# A nanobody against a Caenorhabditis ankyrin-repeat protein

The starting design is a nanobody that sits along the C-terminal helix of its target, an ANK_REP_REGION domain-containing protein from Caenorhabditis. All structures and effects described here are computed from models of the interface, not measured.

Target sequence: MPAAAEEKATAMLLQCIENGRVDILCSILSQMKNKADFHEQVDVICCSEGTLLHIAVTLDSTDTVSALLANGVNACVQNNEGKTAFQCCKSDAVRNAFVQEVLRAITMSK

Starting nanobody: QVKLEESGGGLVQAGGSLRLSCAASGRTTSQLNYGWFRQTPGKERELVAAILLGGSFRHYADSVKGRFTISRDNAKSTVYLQMNSLKPEDTAVYYCAAVNLRLSLRYWGPGTQVTVSS

Structure prediction before any mutation:
Amino acid sequence: MPAAAEEKATAMLLQCIENGRVDILCSILSQMKNKADFHEQVDVICCSEGTLLHIAVTLDSTDTVSALLANGVNACVQNNEGKTAFQCCKSDAVRNAFVQEVLRAITMSK
Amino acid sequence: QVKLEESGGGLVQAGGSLRLSCAASGRTTSQLNYGWFRQTPGKERELVAAILLGGSFRHYADSVKGRFTISRDNAKSTVYLQMNSLKPEDTAVYYCAAVNLRLSLRYWGPGTQVTVSS
Repeated sequence: MPAAAEEKATAMLLQCIENGRVDILCSILSQMKNKADFHEQVDVICCSEGTLLHIAVTLDSTDTVSALLANGVNACVQNNEGKTAFQCCKSDAVRNAFVQEVLRAITMSK
Repeated sequence: QVKLEESGGGLVQAGGSLRLSCAASGRTTSQLNYGWFRQTPGKERELVAAILLGGSFRHYADSVKGRFTISRDNAKSTVYLQMNSLKPEDTAVYYCAAVNLRLSLRYWGPGTQVTVSS
């Protein structure tokens, strides 16, 4: 279904998330952000949990959630159960990381 | 692509109430994260209230908690700030702000003056 190049990027991002390699995740996302198809690659339902952001929430990884949000992933995509990643948060730590990143984005001045 | 316009400011006596409105126009306004800021001369803008994540979360500065209420009406593309029990310290220019869902673009309204007389 996805093209081979898109499968490689999604697979690399998933690997970074599952292994907790936030540094590598951020590096890859930074390189992808200027590409026209960035959002089609990072905001797609890619597993049973949902998007990359849903996976990060399922793994309860605050650093990964913050990194994905800071790099422009769509927080409003619903998984197959109709839930956003925020609605899937299990811990207060991950919920707070979500809220703090969105608050950072709205409060930061240029 | 997104334009914000505040209204509802004015002069009010301490203890009074005002309701500010922020009308949003443009594409995808229902998907934005919204906040109200205020600024007095010589000070940095401060966040007063925010309605985030499609309305799933509301945040308030400690100085206004319990007195101010942020809300939104997606059908009218409008965000409100209900300000009750106003104090002279609430005197400021109030700005509506929005951030797109990707957290990459920030929009500001021109501001509306609120003056609370003692």

Numbering is sequential along each chain rather than by an antibody scheme. Residues belong to the binder unless called the target's.

Asn33 of CDR1, Leu52, Phe57 and His59 of CDR2, and the framework's Phe37 and Leu47 cover the target's helical Val99, Val102, Leu103, Ile106 and Thr107. Leu53 and Ser56 meet the target's Phe86. CDR3 spreads more widely: Leu101 touches a target loop, Arg102 reaches another helix, Leu103 lies between helices, and Arg106 holds the end of the C-terminal one.

Each design is compared with the parent, the best so far, and its replacements carry forward only if it becomes the new parent.

1. R102T shortens a CDR3 arginine that forms a salt bridge with the target's Asp43, hydrogen-bonds to its His39 and rests on its Gly72. Scored against the target, the variant shows no appreciable change in predicted affinity. Threonine only grazes the target's Gly72. The salt bridge apparently contributes little here, perhaps because water competes for its charges.

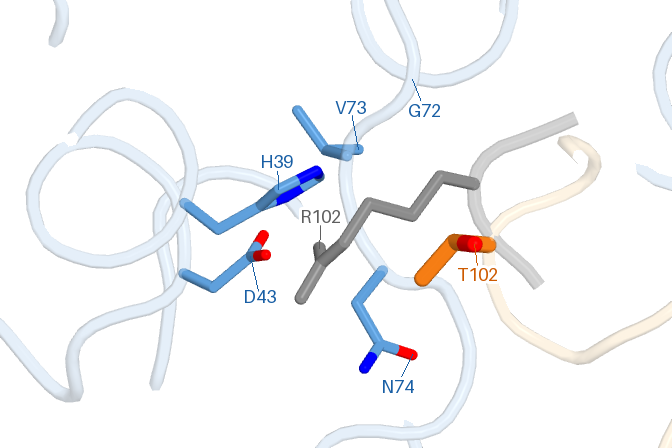
R102T beside the target's His39, Asp43 and Gly72, with the old side chain gray, the new one orange and target residues blue. Only one of the repeated predictions is pictured each time, with dashes for its possible hydrogen bonds; a bond that most other predictions lack is treated as absent in the text.

2. R106L replaces the CDR3 arginine that hydrogen-bonds to the backbone of the target's Ala105 and Met108 and lies against its Ile106, Met108 and Ser109. Predicted affinity is reduced. The model no longer places the binder reliably. Helix ends expose backbone carbonyls, which a leucine side chain cannot satisfy, and that may be the cost.

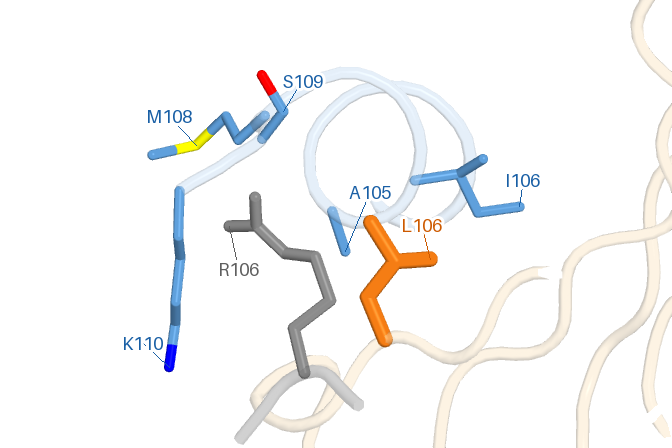
R106L near the target's Ala105, Ile106, Met108 and Ser109.

3. H59I/L103I/R106F alters the same arginine, along with His59, which touches the target's Leu103, and the binder's own Leu103, nestled among the target's Leu69, Glu101, Val102 and Ala105. The modelled interaction is undermined, and the pose is uncertain. Another nonpolar residue at 106 could be enough to explain this, though the three effects cannot be separated.

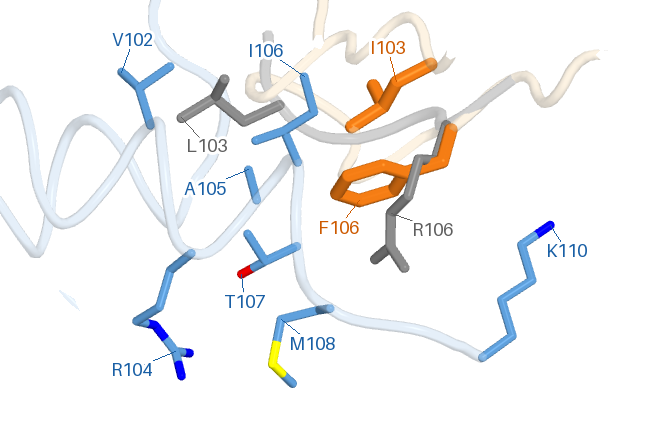
R106F and L103I, laid onto the parent's pose, near the target's Val102, Ala105 and Met108.

4. Here S56G/R58A/L103Y is examined. In CDR2, Ser56 touches the target's Phe86 and Arg58 has no consistent partner; Leu103 occupies its site between helices. Predicted binding is essentially unaffected. The binder shifts, and none of the new residues holds a lasting contact. The contacts do not explain why this costs so little.

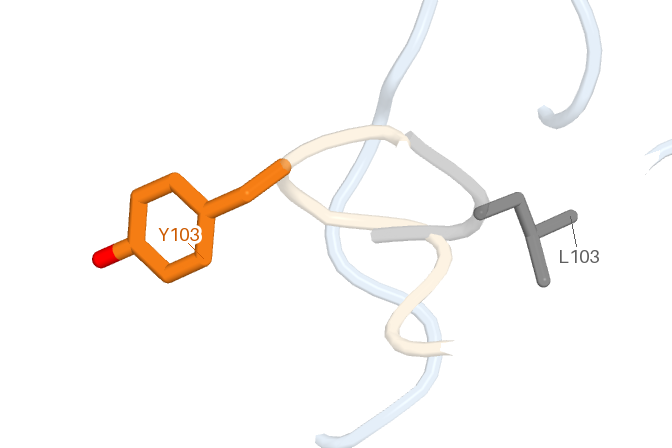
L103Y, with the parent laid onto the new pose and no target residue close enough to draw.

5. N33R puts a long, charged side chain in CDR1, where asparagine rests against the target's Val102. The variant shows a loss in predicted affinity. No dependable pose emerges, plausibly because arginine is too large and too costly to bury against a valine.

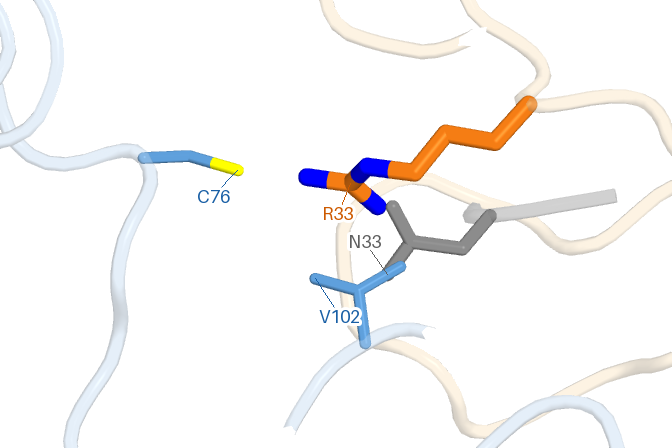
N33R near the target's Cys76 and Val102.

6. Y34F/F57Y/L103Y changes Tyr34, which grazes the target's Ile106, Phe57, which lies on its Val99, and Leu103 again. Computed affinity is about unchanged. The pose moves: Tyr57 meets the target's Phe86 and Val99, Phe34 still grazes its Ile106, and Tyr103 leaves the leucine's site to brush its Lys33. Phe37 loses the target's Thr107, and Arg106 loses one backbone bond. This looks like a different fit of similar quality.

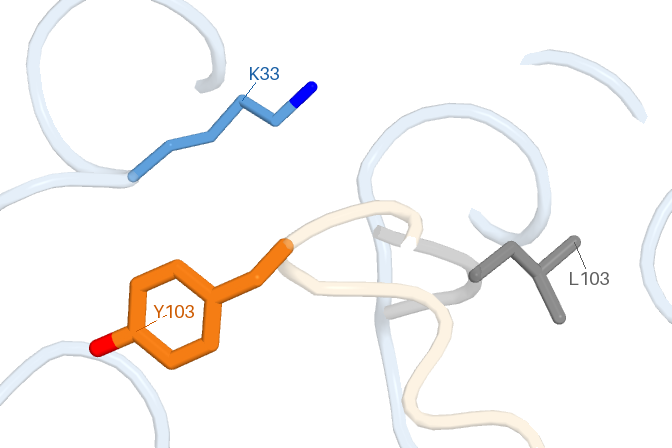
L103Y near the target's Lys33, with the parent laid onto the new pose.

7. R102G/L103R/R106E removes CDR3's salt bridge, its leucine between the helices and its arginine at the helix end. The modelled interaction is about as strong as before. In a shifted pose, Arg103 lies against the target's His39, Glu106 hydrogen-bonds to its Ser109, Leu101 gains its Val102, and Gly102 makes only glancing contacts. Position 106 may need a hydrogen-bonding group more than a positive charge.

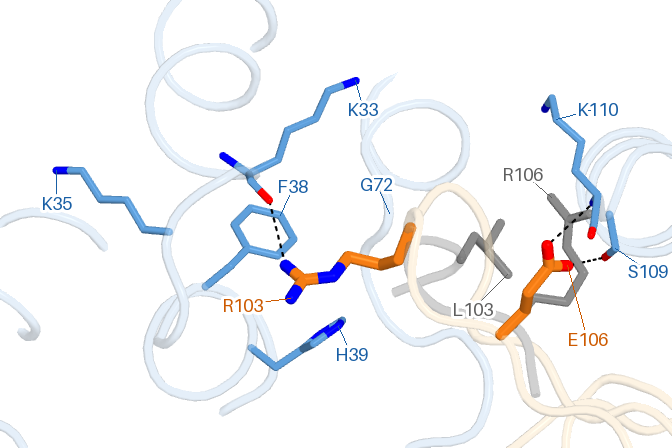
R106E and L103R near the target's His39 and Ser109, with the parent laid onto the new pose.

8. Here R106I is examined, a branched hydrocarbon replacing the arginine that bonds to the target's Ala105 and Met108. Predicted binding is diminished. As with leucine, the placement becomes unreliable, again suggesting that nonpolar bulk cannot stand in for polar contacts here.

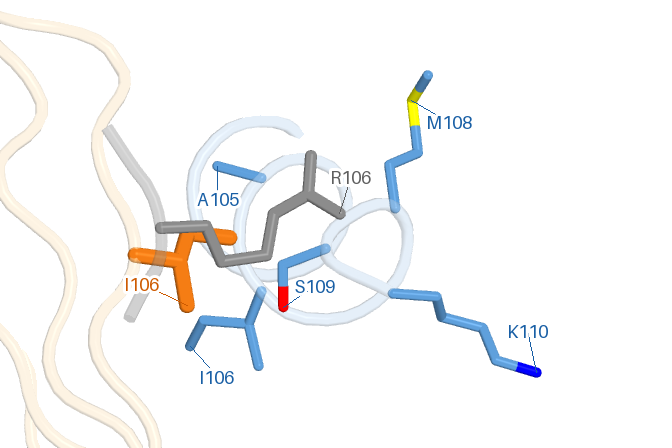
R106I near the target's Ala105, Ile106 and Met108.

9. L101M exchanges the CDR3 leucine touching the target's Asn74 for an unbranched side chain. The variant gains predicted affinity and becomes the parent. Met101 contacts the target's Asn74 and Cys76, and its backbone hydrogen-bonds to that of the target's Ala75. Arg106 trades its bond to the target's Ala105 for one to its Thr107. Methionine's flexibility may let the two loops settle together in this setting.

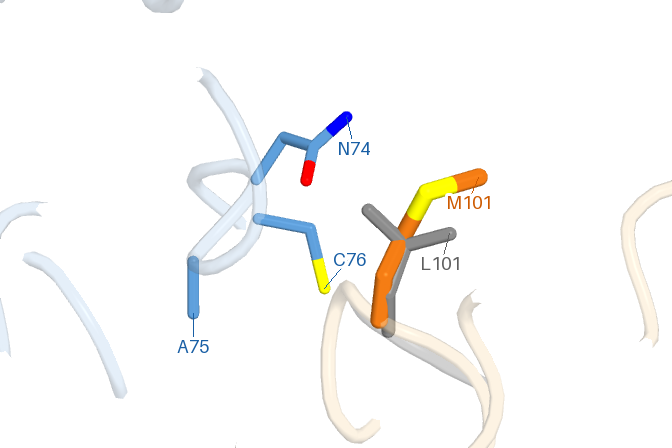
L101M beside the target's Asn74, Ala75 and Cys76.

10. N33H/G55S/L103Y changes Asn33, on the target's Val102, Gly55, which has no regular contact in CDR2, and Leu103. Predicted affinity is reduced. His33 and Tyr103 keep their predecessors' partners and Ser55 reaches the target's Phe86, but the pose shifts, with Leu52 taking over the target's Phe86 and Phe98 from Leu53. Two added rings beside the target's Val102 may crowd the interface.

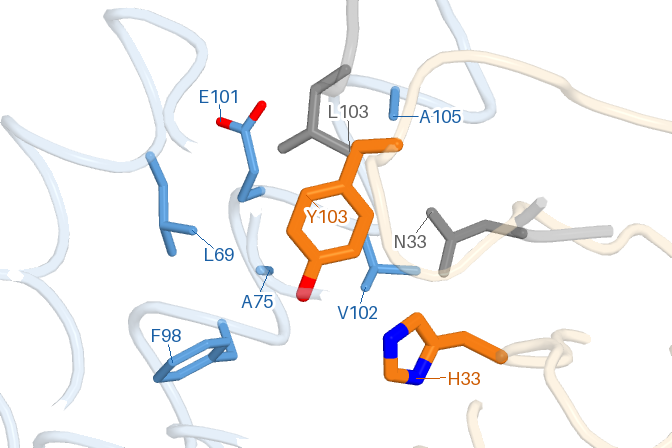
L103Y and N33H near the target's Leu69, Glu101, Val102 and Ala105.

11. S104G removes a CDR3 side chain with no persistent target contact. The modelled interaction is undermined. Gly104 has no partner either, but Met101 leaves the target's Asn74, Ala75 and Cys76 for its Val102 and Ala105. The serine probably helps shape CDR3, and glycine may loosen it.

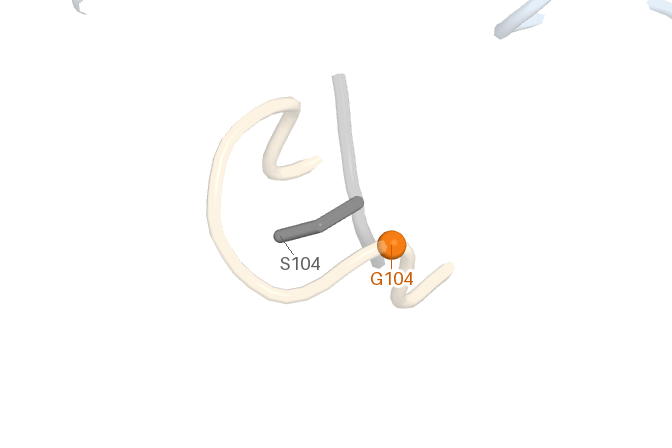
S104G, with no target residue close enough to draw.

12. Here Q31E/L53A/M101L is examined. In this parent, Gln31 of CDR1 touches the target's Cys76, Leu53 covers its Phe86, Phe98 and Val102, and Met101 holds its 74–76 loop. Predicted binding is diminished. The binder shifts, Glu31 loses contact, and Ala53 and Leu101 only skim that loop. Lost hydrophobic packing is a plausible cause, though no single replacement can be blamed.

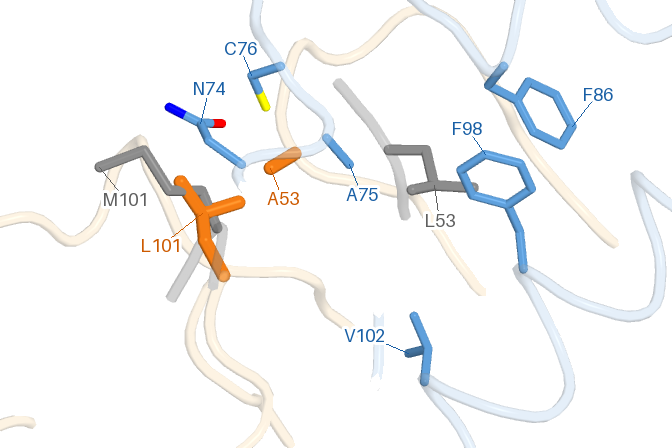
M101L and L53A near the target's Asn74, Cys76, Phe86 and Phe98.

13. Q31M/F57Y/M101F changes two residues facing the target's 74–76 loop, plus Phe57, now on its Phe86 and Val99. The variant shows a gain in predicted affinity and is the new parent. Met31 keeps the target's Cys76, Tyr57 only its Val99, and Phe101 only its Asn74, without the backbone bond. Methionine may suit the cysteine better than glutamine does, but the thinner contacts do not explain the gain.

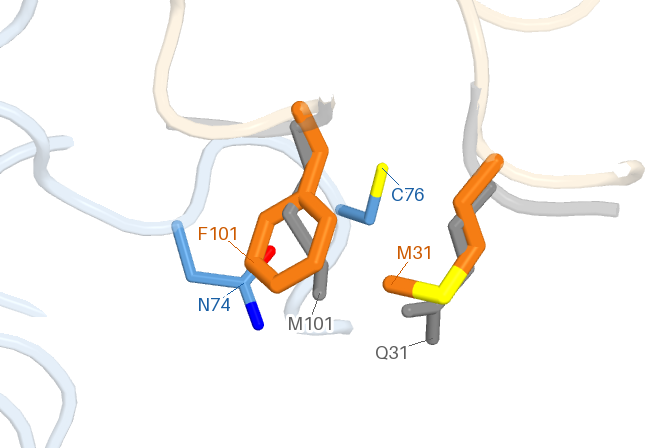
M101F and Q31M beside the target's Asn74 and Cys76.

14. Y34F/S56G/L103Y alters Tyr34, at the edge of the target's Ile106, Ser56, against its Phe86, and Leu103. Predicted affinity is sharply reduced. Phe34 and Gly56 touch those partners only lightly, while Tyr103 keeps all four of the leucine's. The ring may strain a site better sized for leucine, although the contacts themselves show little wrong.

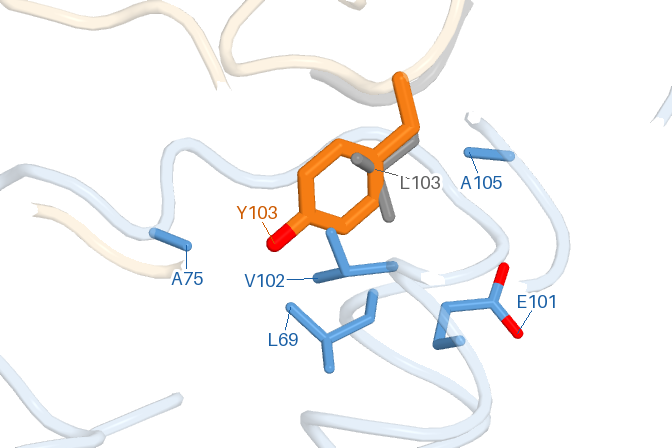
L103Y among the target's Leu69, Glu101, Val102 and Ala105.

15. S56G/Y57G/F101L strips two CDR2 side chains from the target's Phe86 and Val99 and restores leucine against its Asn74. The modelled interaction is reinforced, and this becomes the parent. The new glycines contribute little directly, but the backbone of Gly54 now hydrogen-bonds to the target's Thr84. Leu52 moves onto the target's Val99 and Leu47 onto its Leu103, while Leu53 leaves its Phe86. Leu101 touches the target's Asn74 and Cys76. A more pliable CDR2 may seat better, though the replacements share the credit.

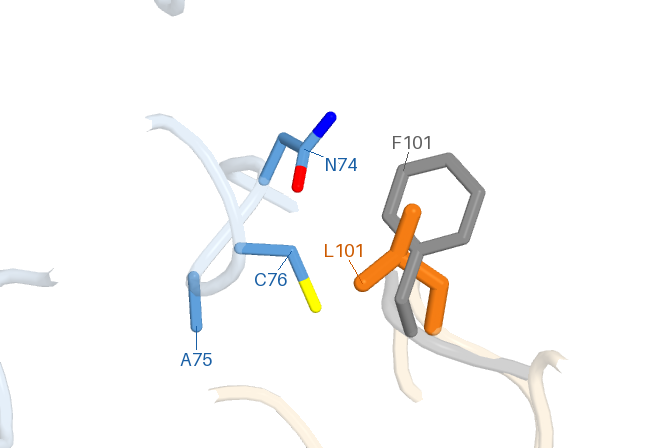
F101L beside the target's Asn74, Ala75 and Cys76.

16. Here N33H/G57Y/L101M is examined. Asn33 lies on the target's Val102, Gly57 has no steady partner, and Leu101 meets the target's Asn74 and Cys76. Predicted binding is greatly diminished. His33 and Met101 preserve those contacts, and Tyr57 adds the target's Phe86, Arg95 and Val99, yet Gly54's bond to the target's Thr84 disappears. The extra packing may come at the expense of CDR2's shape.

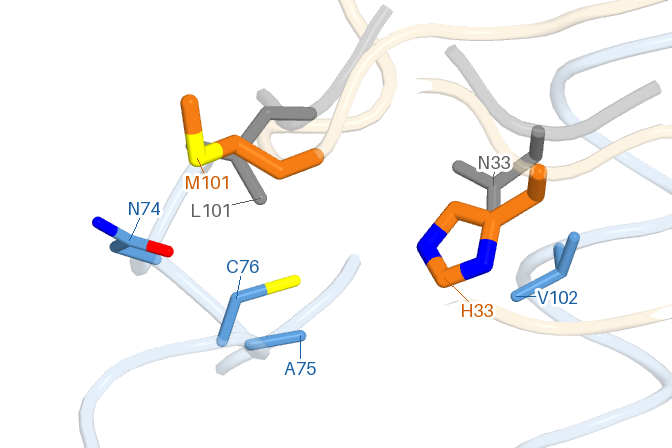
L101M and N33H near the target's Asn74, Cys76 and Val102.

17. L103Y, by itself, replaces the leucine among the target's Leu69, Glu101, Val102 and Ala105. The variant suffers a large loss in predicted affinity. Tyr103 leaves the site and merely brushes the target's His39, while Leu101 abandons the target's 74–76 loop for its Val102. Tyrosine seems a poor fit here, tolerated earlier only alongside other replacements and in shifted poses.

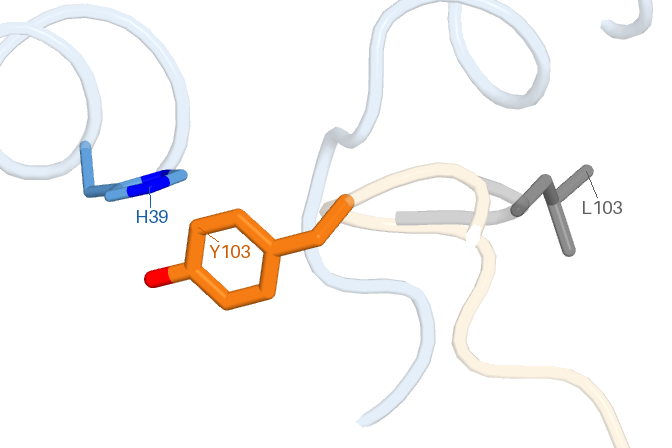
L103Y near the target's His39, with the parent laid onto the new pose.

18. G55S/G57Y/L101M changes Gly55, which skims the target's Phe86 and Gln87, the unengaged Gly57, and Leu101 on the target's 74–76 loop. Computed affinity is much reduced. Ser55 finds no partner, Tyr57 takes the target's Val99 from Leu52, and Met101 regains the backbone bond to the target's Ala75. Gly54 again loses the target's Thr84. Since methionine helped in design 9, tyrosine at 57 is the likelier culprit in this glycine-rich loop, but it is not isolated.

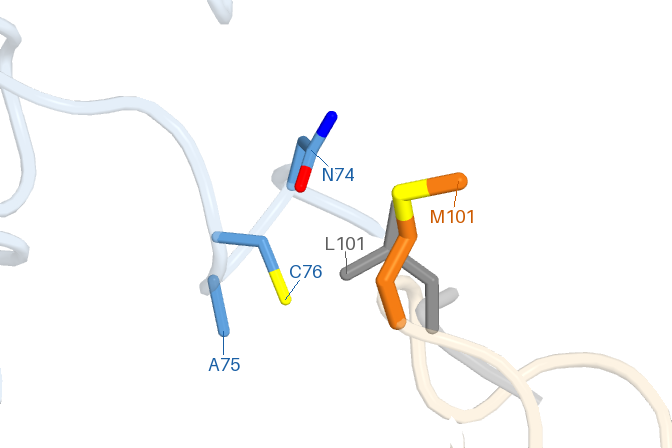
L101M against the target's Asn74, Ala75 and Cys76.

19. N33I/R102G/L103G places isoleucine where asparagine meets the target's Val102, and removes both the arginine paired with its Asp43 and the neighboring leucine. The modelled interaction is severely undermined, with no trustworthy pose. Two adjacent glycines probably leave CDR3 slack and the leucine's site empty, and Ile33 may also contribute.

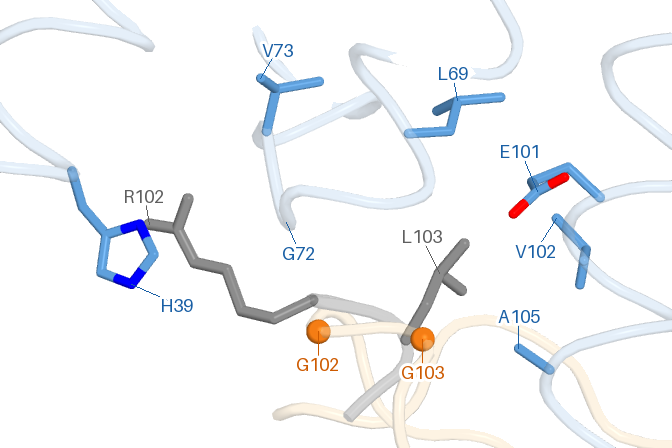
R102G and L103G, laid onto the parent's pose, near the target's His39, Leu69, Gly72 and Val102.

The best overall is design 15, which differs from the start by Q31M/S56G/F57G. It has a confidently modelled interface and is predicted to bind far better than the starting nanobody.

Final sequence: QVKLEESGGGLVQAGGSLRLSCAASGRTTSMLNYGWFRQTPGKERELVAAILLGGGGRHYADSVKGRFTISRDNAKSTVYLQMNSLKPEDTAVYYCAAVNLRLSLRYWGPGTQVTVSS

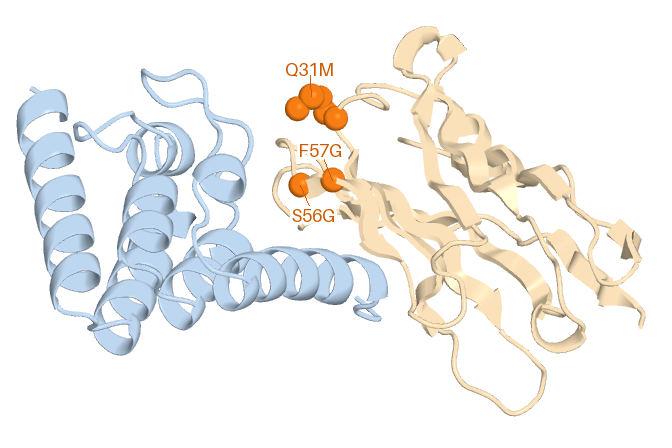
The whole final complex, with the target pale blue, the binder pale orange and side chains that differ from the start as orange spheres.

The predictions favor a binder that covers the target's C-terminal helix, from Val99 to Thr107, with mostly hydrophobic side chains. Phe37, Leu47, Leu52, His59, Val99 and Trp108 provide that cover, though most were never varied. Leucine is preferred at 103, between the helices, and the compact Asn33 beside the target's Val102; every design changing position 33 fared worse.

Around that core, the models favor a hydrogen-bonding residue at 106, with arginine reaching the target's backbone at the helix end. Position 101 takes a hydrophobic residue against the target's 74–76 loop, with leucine, methionine and phenylalanine each appearing in an improved design, and methionine is retained at 31. Ser104 appears to support CDR3, and glycines at 54–57 accompany a backbone bond to the target's Thr84. Arg102 keeps its salt bridge, although the starting design could spare it.

The predictions argue against nonpolar residues at 106, arginine at 33, glycine at 104, tyrosine at 103 in the final pose and, less certainly, restoring a ring at 57 once CDR2 is rich in glycine.